# Side-chain substitutions in an antibody Fv against a HigB family toxin

The target is a HigB family toxin of a type II toxin-antitoxin system, from the Cyanobacteriota/Melainabacteria group. The site is a helical surface where nonpolar side chains lie among charged ones.

Target sequence: MEIINETELHSFAKKHSNARKALANWFDITSAAAWKSFAEVRETFRSADYVKQQVVFDIGGNNIRLISSIDCAAQRVYVLEVMTHADYDRWKA

Starting Fv: VH: EVQLVESGGGLVQPGGSLRLSCAASGFTVSKYYIHWVRQAPGKGLEWVASIHALFFLIYYADSVKGRFTISADTSKNTAYLQMNSLRAEDTAVYYCARGGGAYDTPNTLFYWGQGTLVTVSS VL: DIQMTQSPSSLSASVGDRVTITCRASQSISNRLAWYQQKPGKAPKLLIYSASTLQSGVPSRFSGSRSGTDFTLTISSLQPEDFATYYCQQGYTDYLTFGQGTKVEIK

Structure prediction before any mutation:
Amino acid sequence: MEIINETELHSFAKKHSNARKALANWFDITSAAAWKSFAEVRETFRSADYVKQQVVFDIGGNNIRLISSIDCAAQRVYVLEVMTHADYDRWKA
Amino acid sequence: EVQLVESGGGLVQPGGSLRLSCAASGFTVSKYYIHWVRQAPGKGLEWVASIHALFFLIYYADSVKGRFTISADTSKNTAYLQMNSLRAEDTAVYYCARGGGAYDTPNTLFYWGQGTLVTVSS
Amino acid sequence: DIQMTQSPSSLSASVGDRVTITCRASQSISNRLAWYQQKPGKAPKLLIYSASTLQSGVPSRFSGSRSGTDFTLTISSLQPEDFATYYCQQGYTDYLTFGQGTKVEIK
């Protein structure tokens, strides 16, 4: 998959040193993937969720939420926001 | 085509400094782990340092920690190894190498440069 | 610190021989082991990664296997171009370590 808006990842990793390795791992897995559907996303990331037509990844042992839009036809993952679990609970509420 | 080209090696006195460059082409340097590996004359391979610039991940071998600094400049697509307080035992050919793009191969060295010789001698 | 103990340090073999090189990790490294070939005056070249996966463009006579913390590189039928030094390397930790190398000489 081609990952779009990696500036959001870079900015979050700059502020949150404990997230750096988990985000790098997510980036490497996602860059190498060729997902054709959300079912394949869930095969790769079992905790991934489909909410409001967006894919939400649970990263760093439930500490980080990565909100994305995935275009399987274009083989692109758009990073919309990266936030702490606490911020995600407020965002979803 | 993925390529890595080291430069900046040479002769330097003990206690001196030297900066090595690893110019990358065919990929974006900040999106992969870049590793420095050295080989003293007639000896085996020794890992020196690694960087993943997109995520601010940096690691050093104990033998160089505090003396060497790894960095990357995305605008020049180049990684660097700043070597300070050089010792005779730092004499080696220095290679830069790129890690894999999969989560389980970031520390596997898929592509290597040609190497640059650093000689630390009086 | 993960030590990689490579054996033998050197060997001599004839063209067509089966050659086996072993590498032992001081602790579990999962399958995060690579094998490299280095010829004199050249950079190392990746042969095998993830213990047993053959890198693209590497001849099928090269293979790798794992049993616990013991890893094996096998050359099924040694060729003249296989004269080189071979290194194992663990990438399980972020602090990479290499075996000391095995020099393979053709008789």
């Amino acid at each position: 998959m081609e990952i779009i808006n990696e500036t959001e990842l870079h900015s979050f990793a700059k502020k949150h040193s404990n997230a750096r390795k988990a985000l790098a791992n997510w980036f490497d897995i996602t860059s190498a993937a060729a997902w054709k559907s959300f079912a394949e996303v869930r095969e790769t990331f079992r905790s991934a969720d489909y909410v409001k037509q967006q894919v939400v990844f649970d990263i760093g042992g439930n500490n980080i939420r990565l909100i994305s839009s995935i275009d399987c036809a274009a083989q692109r993952v758009y990073v919309l926001e990266v936030m702490t679990h606490a911020d995600y609970d407020r965002w979803k509420a | 085509e993925v390529q890595l080209v080291e430069s900046g090696g040479g002769l330097v006195q003990p206690g001196g400094s030297l900066r090595l460059s690893c110019a990358a082409s065919g990929f974006t340097v900040s999106k992969y782990y870049i590793h420095w590996v050295r080989q003293a004359p007639g000896k085996g391979l020794e890992w020196v340092a690694s960087i993943h610039a997109l995520f601010f991940l940096i690691y050093y071998a104990d033998s160089v920690k505090g003396r060497f600094t790894i960095s990357a400049d995305t605008s020049k697509n180049t990684a660097y190894l700043q070597m300070n307080s050089l010792r005779a035992e730092d004499t080696a050919v220095y290679y830069c190498a790129r890690g894999g793009g999969a989560y389980d191969t970031p520390n596997t060295l898929f592509y290597w440069g040609q190497g640059t010789l650093v000689t630390v001698s009086s | 610190d993960i030590q990689m103990t490579q054996s033998p340090s050197s060997l001599s073999a004839s063209v067509g021989d089966r050659v086996t090189i072993t590498c032992r990790a001081s602790q579990s490294i999962s399958n995060r082991l690579a094998w490299y070939q280095q010829k004199p005056g050249k950079a190392p070249k990746l042969l095998i990664y993830s213990a047993s996966t053959l890198q693209s463009g590497v001849p099928s006579r090269f293979s790798g296997s794992r049993s616990g913390t013991d890893f094996t590189l096998t050359i099924s039928s040694l060729q003249p171009e296989d004269f080189a030094t071979y290194y194992c390397q663990q990438g399980y930790t972020d602090y990479l370590t290499f075996g000391q190398g095995t020099k393979v000489e053709i008789k």

All structures and binding changes here come from a computational model of the interface, not from measurement. Numbering is sequential along each chain, with H: marking the binder's heavy chain, L: its light chain, and no prefix the target.

Initially, CDR-H2 residues H:L54, H:F55, H:F56 and H:L57 cover a patch formed by L9, H10, A13, K14, R20, K21, L23, A24 and F27. H:Y103 rests against N25 and I29, and salt bridges join H:K31 to E6 and L:D94 to K21. The starting design is the first running best.

## 1. H:K31L and H:L54R

When H:K31L and H:L54R are introduced, the predicted complex is much weaker, and no reliable pose emerges. Leucine cannot keep the salt bridge of H:K31 with E6, and arginine brings charge to where H:L54 lies against H10 and F27. Either could be responsible, and the starting design stays.

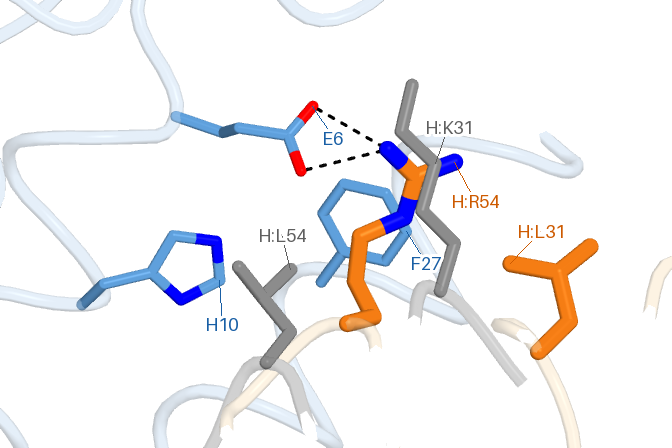
H:L54R and H:K31L near E6, H10 and F27, with old side chains gray, new ones orange and target residues blue. Only one of the repeated predictions is pictured each time, with dashes for its possible hydrogen bonds; only those that persist from model to model count as bonds in the text.

## 2. H:L57M and H:Y103F

The variant with H:L57M and H:Y103F is predicted to bind more weakly than the running best. Methionine keeps the leucine's contacts with R20 and K21. In CDR-H3, H:F103 retains N25, loses I29 and gains a backbone hydrogen bond to D28. These modest shifts do not clearly explain the decline, and neither substitution is kept.

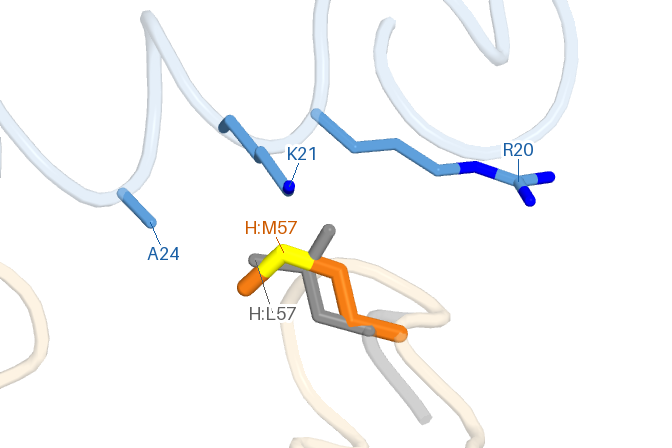
H:L57M with R20, K21 and A24.

## 3. H:I58T and H:P106V

Compared with the running best, the H:I58T and H:P106V variant binds tighter in the model. H:V106 sits against D28, which proline only grazed, while position H:58 has no persistent target contact before or after. Elsewhere, H:Y33 gains a hydrogen bond to K21 and H:K31 packs against E6. Replacing the rigid proline may let the loops settle closer, although neither substitution is isolated. Both are carried forward.

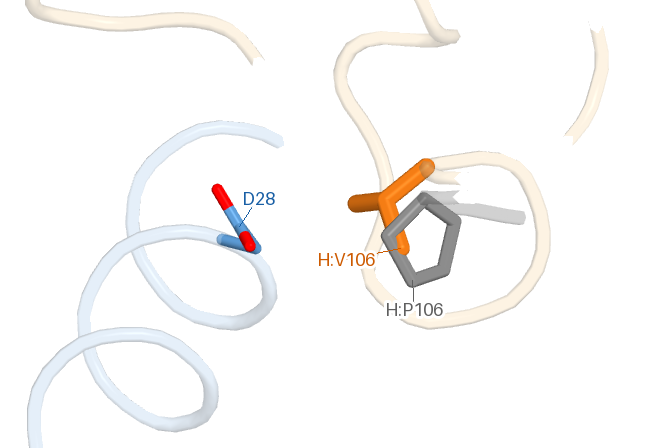
H:P106V with D28.

## 4. H:Y103D

With H:Y103D, the predicted complex is about as tight as before. Aspartate contacts D28 and I29, where tyrosine contacted N25 and I29. Losing the ring and placing an acid near D28 has little net cost, suggesting that this position makes few chemical demands. Tyrosine stays.

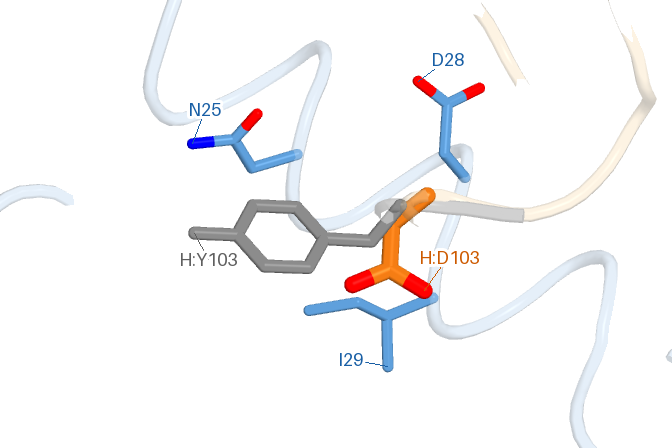
H:Y103D with N25, D28 and I29.

## 5. H:G101S and H:A102K

The binder carrying H:G101S and H:A102K is expected to bind more weakly than the running best. Both CDR-H3 positions only brush D28 and A32, before and after, and the lysine forms no salt bridge. The contacts do not explain the loss, though replacing glycine may restrict the loop. The pair is dropped.

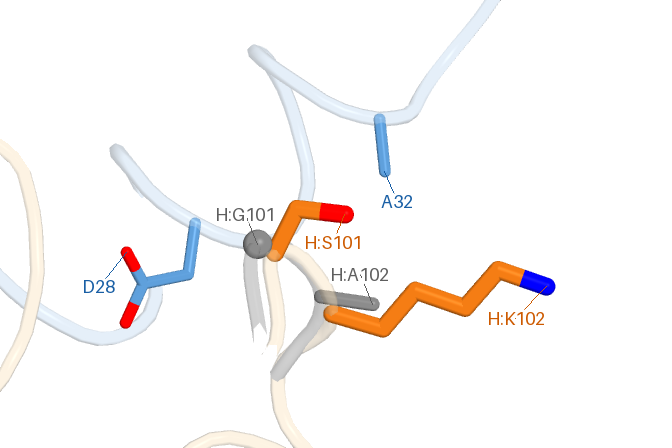
H:G101S and H:A102K with D28 and A32.

## 6. H:A102W and H:V106R

Against the running best, the H:A102W and H:V106R variant has far weaker predicted binding. Tryptophan reaches A32 more fully than alanine did, but arginine gives up the valine's contact with D28 despite its complementary charge. The H:Y33 hydrogen bond to K21 and the H:Y103 contact with I29 also disappear. The added bulk may displace CDR-H3, and neither substitution is retained.

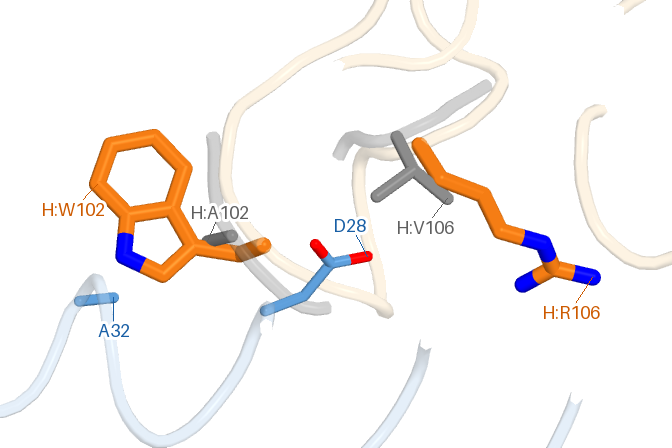
H:A102W and H:V106R with D28 and A32.

## 7. H:L54Q and H:F56K

Introducing H:L54Q and H:F56K greatly weakens the predicted complex and leaves its pose uncertain. In the running best, H:L54 lies against H10 and F27, and H:F56 against H10, A13, K14 and R20. Polar replacements probably cover this surface poorly, and lysine would face like charges at K14 and R20. The running best is unchanged.

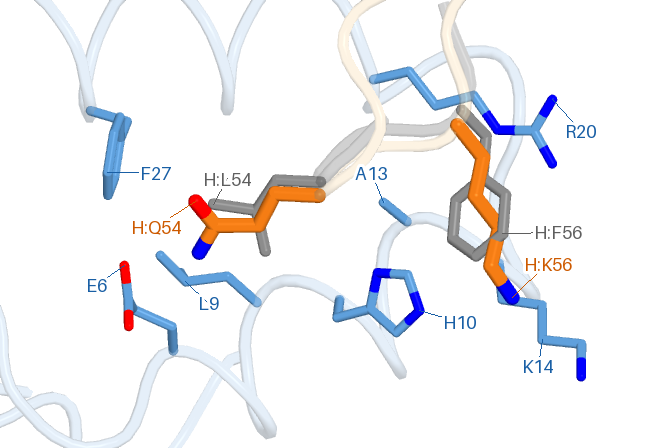
H:F56K and H:L54Q laid onto the earlier design's pose, with E6, L9, H10, A13, K14, R20 and F27.

## 8. H:Y33A and H:F56I

With H:Y33A and H:F56I, the binder is predicted to bind far more weakly, and the model cannot place it reliably. Alanine cannot make the tyrosine's hydrogen bond to K21. Isoleucine stays nonpolar but lacks the flat ring that spans H10 to R20. Shape may therefore matter at H:56, although the loss at H:33 confounds that reading. Both are discarded.

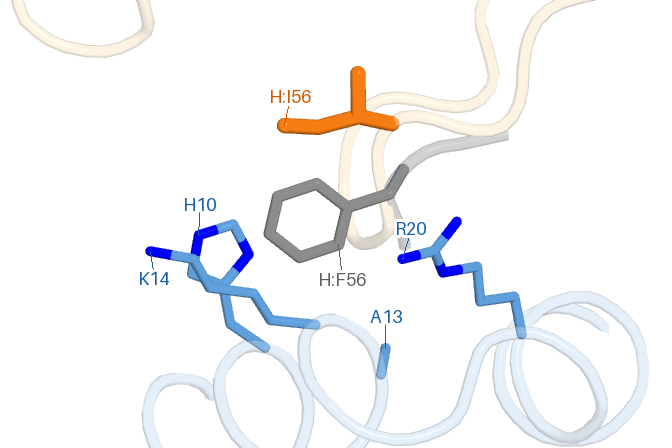
H:F56I laid onto the earlier design's pose, with H10, A13, K14 and R20.

## 9. H:F55N and H:Y103T

The H:F55N and H:Y103T variant falls far below the running best in predicted binding and has no dependable pose. H:F55 normally occupies the nonpolar surface of L9, L23, A24 and F27, a poor setting for a small amide. Because H:103 tolerated aspartate, the loss of phenylalanine is the likelier cause, though it is not tested alone. Neither change is kept.

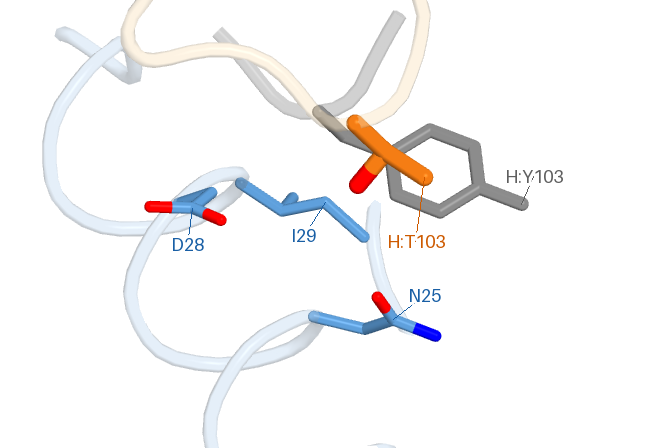
H:Y103T laid onto the earlier design's pose, with N25, D28 and I29.

## 10. H:S30L and H:Y33R

When H:S30L and H:Y33R enter CDR-H1, the modelled complex is about as tight as the running best. Leucine just reaches H10, where serine had no lasting contact. Arginine exchanges the tyrosine's hydrogen bond to K21 for a salt bridge with D28, while L:D94 loses its bridge to K21. The gains and losses may cancel, and the pair is not adopted.

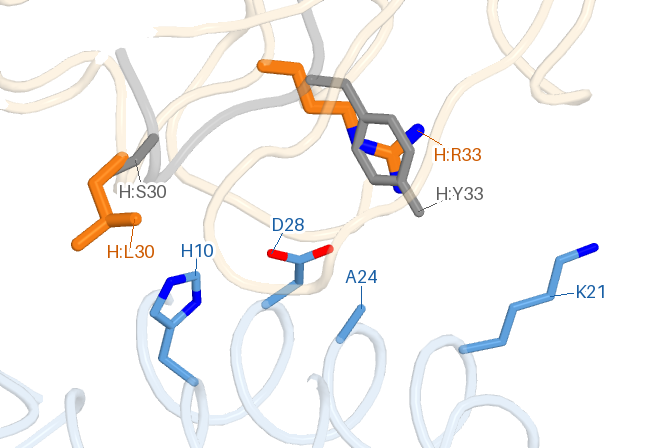
H:Y33R and H:S30L with H10, K21, A24 and D28.

## 11. H:Y33K and H:L57Y

The binder with H:Y33K and H:L57Y is expected to bind much more weakly than the running best, and its placement is uncertain. Lysine replaces the hydrogen-bond partner of K21, and tyrosine may be too bulky where leucine meets R20 and K21. Positive charge at H:33 is not an obvious explanation, since arginine was accommodated. Both substitutions are set aside.

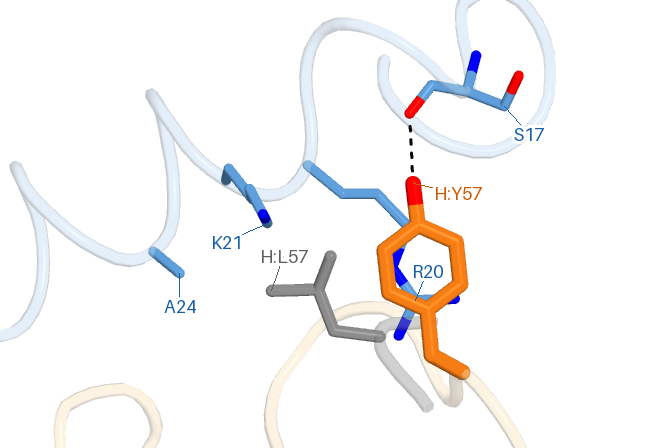
H:L57Y with S17, R20, K21 and A24.

## 12. H:H52Y

Relative to the running best, the H:H52Y variant is predicted to bind tighter. Histidine made only glancing contact with A24 and D28, whereas tyrosine packs against both and hydrogen-bonds to D28. The larger ring appears to fill spare room in CDR-H2, outweighing the loss of the H:Y33 hydrogen bond to K21. This variant becomes the running best.

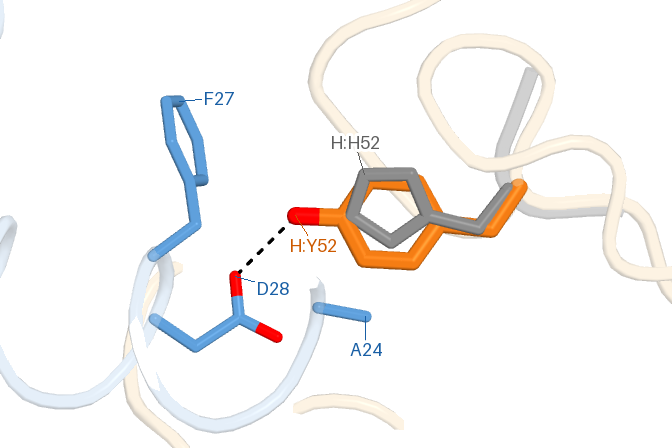
H:H52Y with A24, F27 and D28.

## 13. H:Y33R and H:Y52F

Adding H:Y33R and H:Y52F tightens the predicted complex. Phenylalanine gives up the hydrogen bond to D28 and lies against A24 and F27. H:R33 forms a salt bridge with D28, which H:Y33 only skimmed. H:Y103 shifts from N25 to D28, and the L:D94 bridge to K21 is lost.

Arginine brought no net gain alongside H:S30L in variant 10, so context may matter: removing the H:52 hydroxyl plausibly leaves D28 free for it. Both substitutions are carried forward.

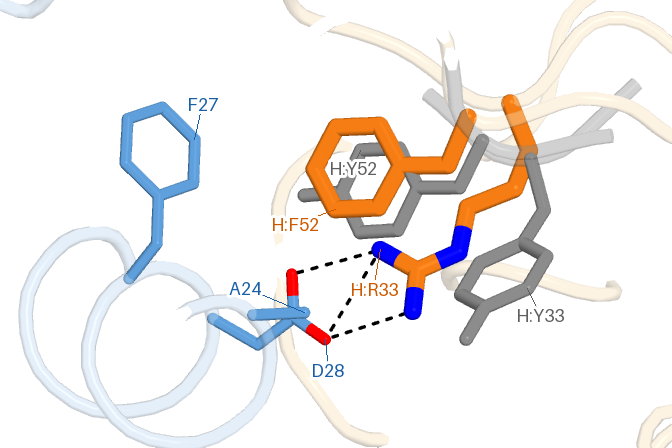
H:Y52F and H:Y33R with A24, F27 and D28.

## 14. H:R33M and H:L57P

The binder carrying H:R33M and H:L57P has far weaker predicted binding than the running best, with no settled pose. Methionine cannot form the salt bridge with D28. Proline removes the leucine side chain from R20 and K21 and may distort the CDR-H2 backbone. Their effects cannot be separated, and neither is retained.

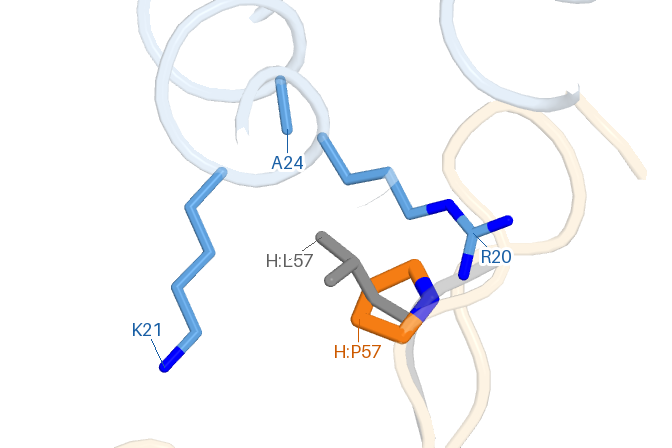
H:L57P laid onto the earlier design's pose, with R20, K21 and A24.

## 15. H:K31R

The H:K31R variant and the running best bind about equally in the model. Arginine preserves the lysine's packing and salt bridge with E6, and adds contact with F27 and a hydrogen bond to the I3 backbone. These extras bring no clear benefit, suggesting that either basic residue meets the need here. Lysine stays.

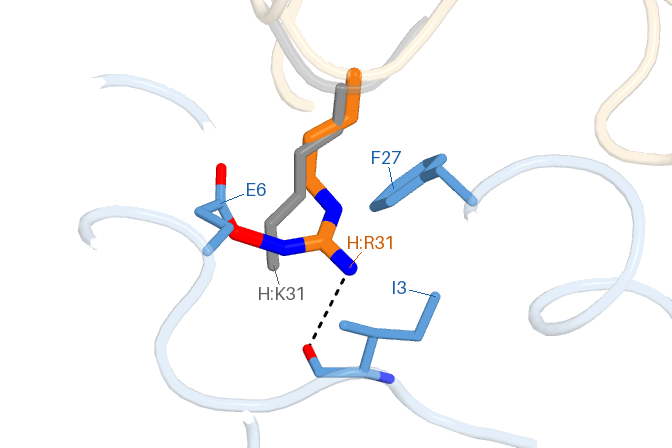
H:K31R with I3, E6 and F27.

## 16. H:F52R and H:F56G

When H:F52R and H:F56G are introduced, the predicted complex is much weaker. H:R52 leaves A24 and F27 to pair with D28, and H:R33 loses its own bridge, so the charge pair merely changes hands. Glycine retains only a faint contact with R20, uncovering H10, A13 and K14. The loss of both rings probably accounts for the decline, and the pair is discarded.

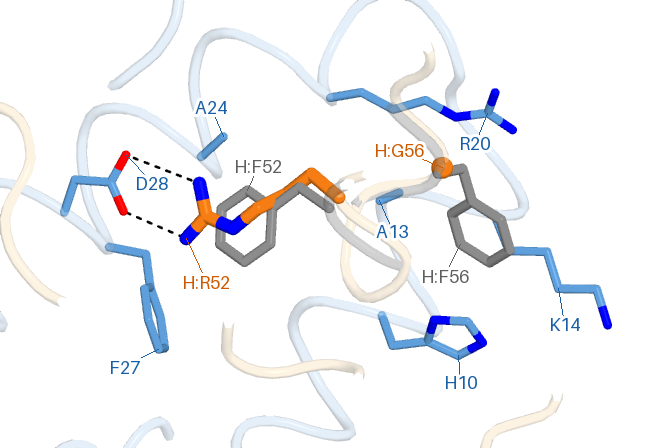
H:F52R and H:F56G with H10, A13, K14, R20, A24, F27 and D28.

## 17. H:Y103R

With H:Y103R, the binder is predicted to bind about as strongly as the running best. Arginine contacts D28 and I29 as tyrosine does, without forming a salt bridge. Together with the aspartate result, this suggests that charge matters little at H:103. Tyrosine is retained.

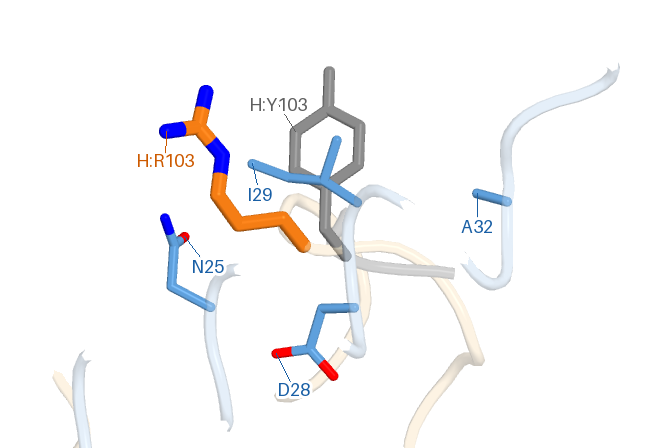
H:Y103R with N25, D28, I29 and A32.

## What the predictions favor against this target

The best design overall is variant 13, which differs from the start by H:Y33R, H:H52F, H:I58T and H:P106V. Its predicted binding is far stronger than that of the starting Fv, and its interface is modelled with confidence.

Final design: VH: EVQLVESGGGLVQPGGSLRLSCAASGFTVSKYRIHWVRQAPGKGLEWVASIFALFFLTYYADSVKGRFTISADTSKNTAYLQMNSLRAEDTAVYYCARGGGAYDTVNTLFYWGQGTLVTVSS VL: DIQMTQSPSSLSASVGDRVTITCRASQSISNRLAWYQQKPGKAPKLLIYSASTLQSGVPSRFSGSRSGTDFTLTISSLQPEDFATYYCQQGYTDYLTFGQGTKVEIK

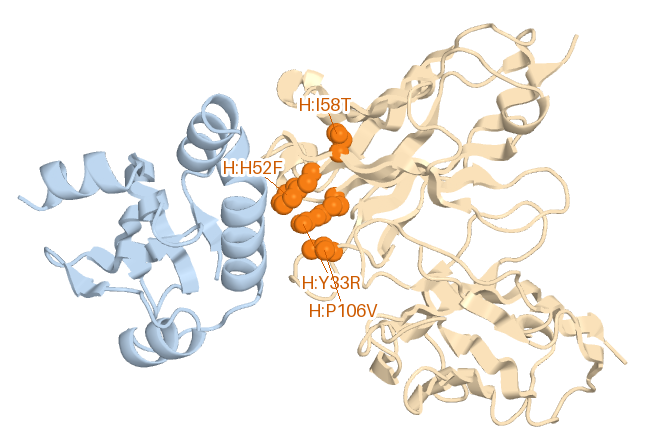
The whole final complex, with the target pale blue, the binder pale orange and side chains that differ from the start as orange spheres.

The predictions favor a nonpolar, largely aromatic CDR-H2. H:F55 covers L9, L23, A24 and F27, and H:F56 spans H10, A13, K14 and R20. Position H:52 suits a six-membered ring against A24. Leucines fit at H:54, whose backbone hydrogen-bonds to H10, and at H:57, beside R20 and K21. Every variant altering H:54 through H:57 fares worse in the model, although each also carries a second substitution.

Around this core, the favored charges are lysine or arginine at H:31 for E6, and arginine at H:33 for D28, paired with H:F52. Valine at H:106, adopted together with H:T58, adds packing against D28. H:103 accepts tyrosine, aspartate or arginine, and the light-chain salt bridge to K21 appears dispensable.

The predictions argue against polar or much smaller residues in the CDR-H2 core, added bulk around H:101, H:102 and H:106, and a second arginine competing for D28.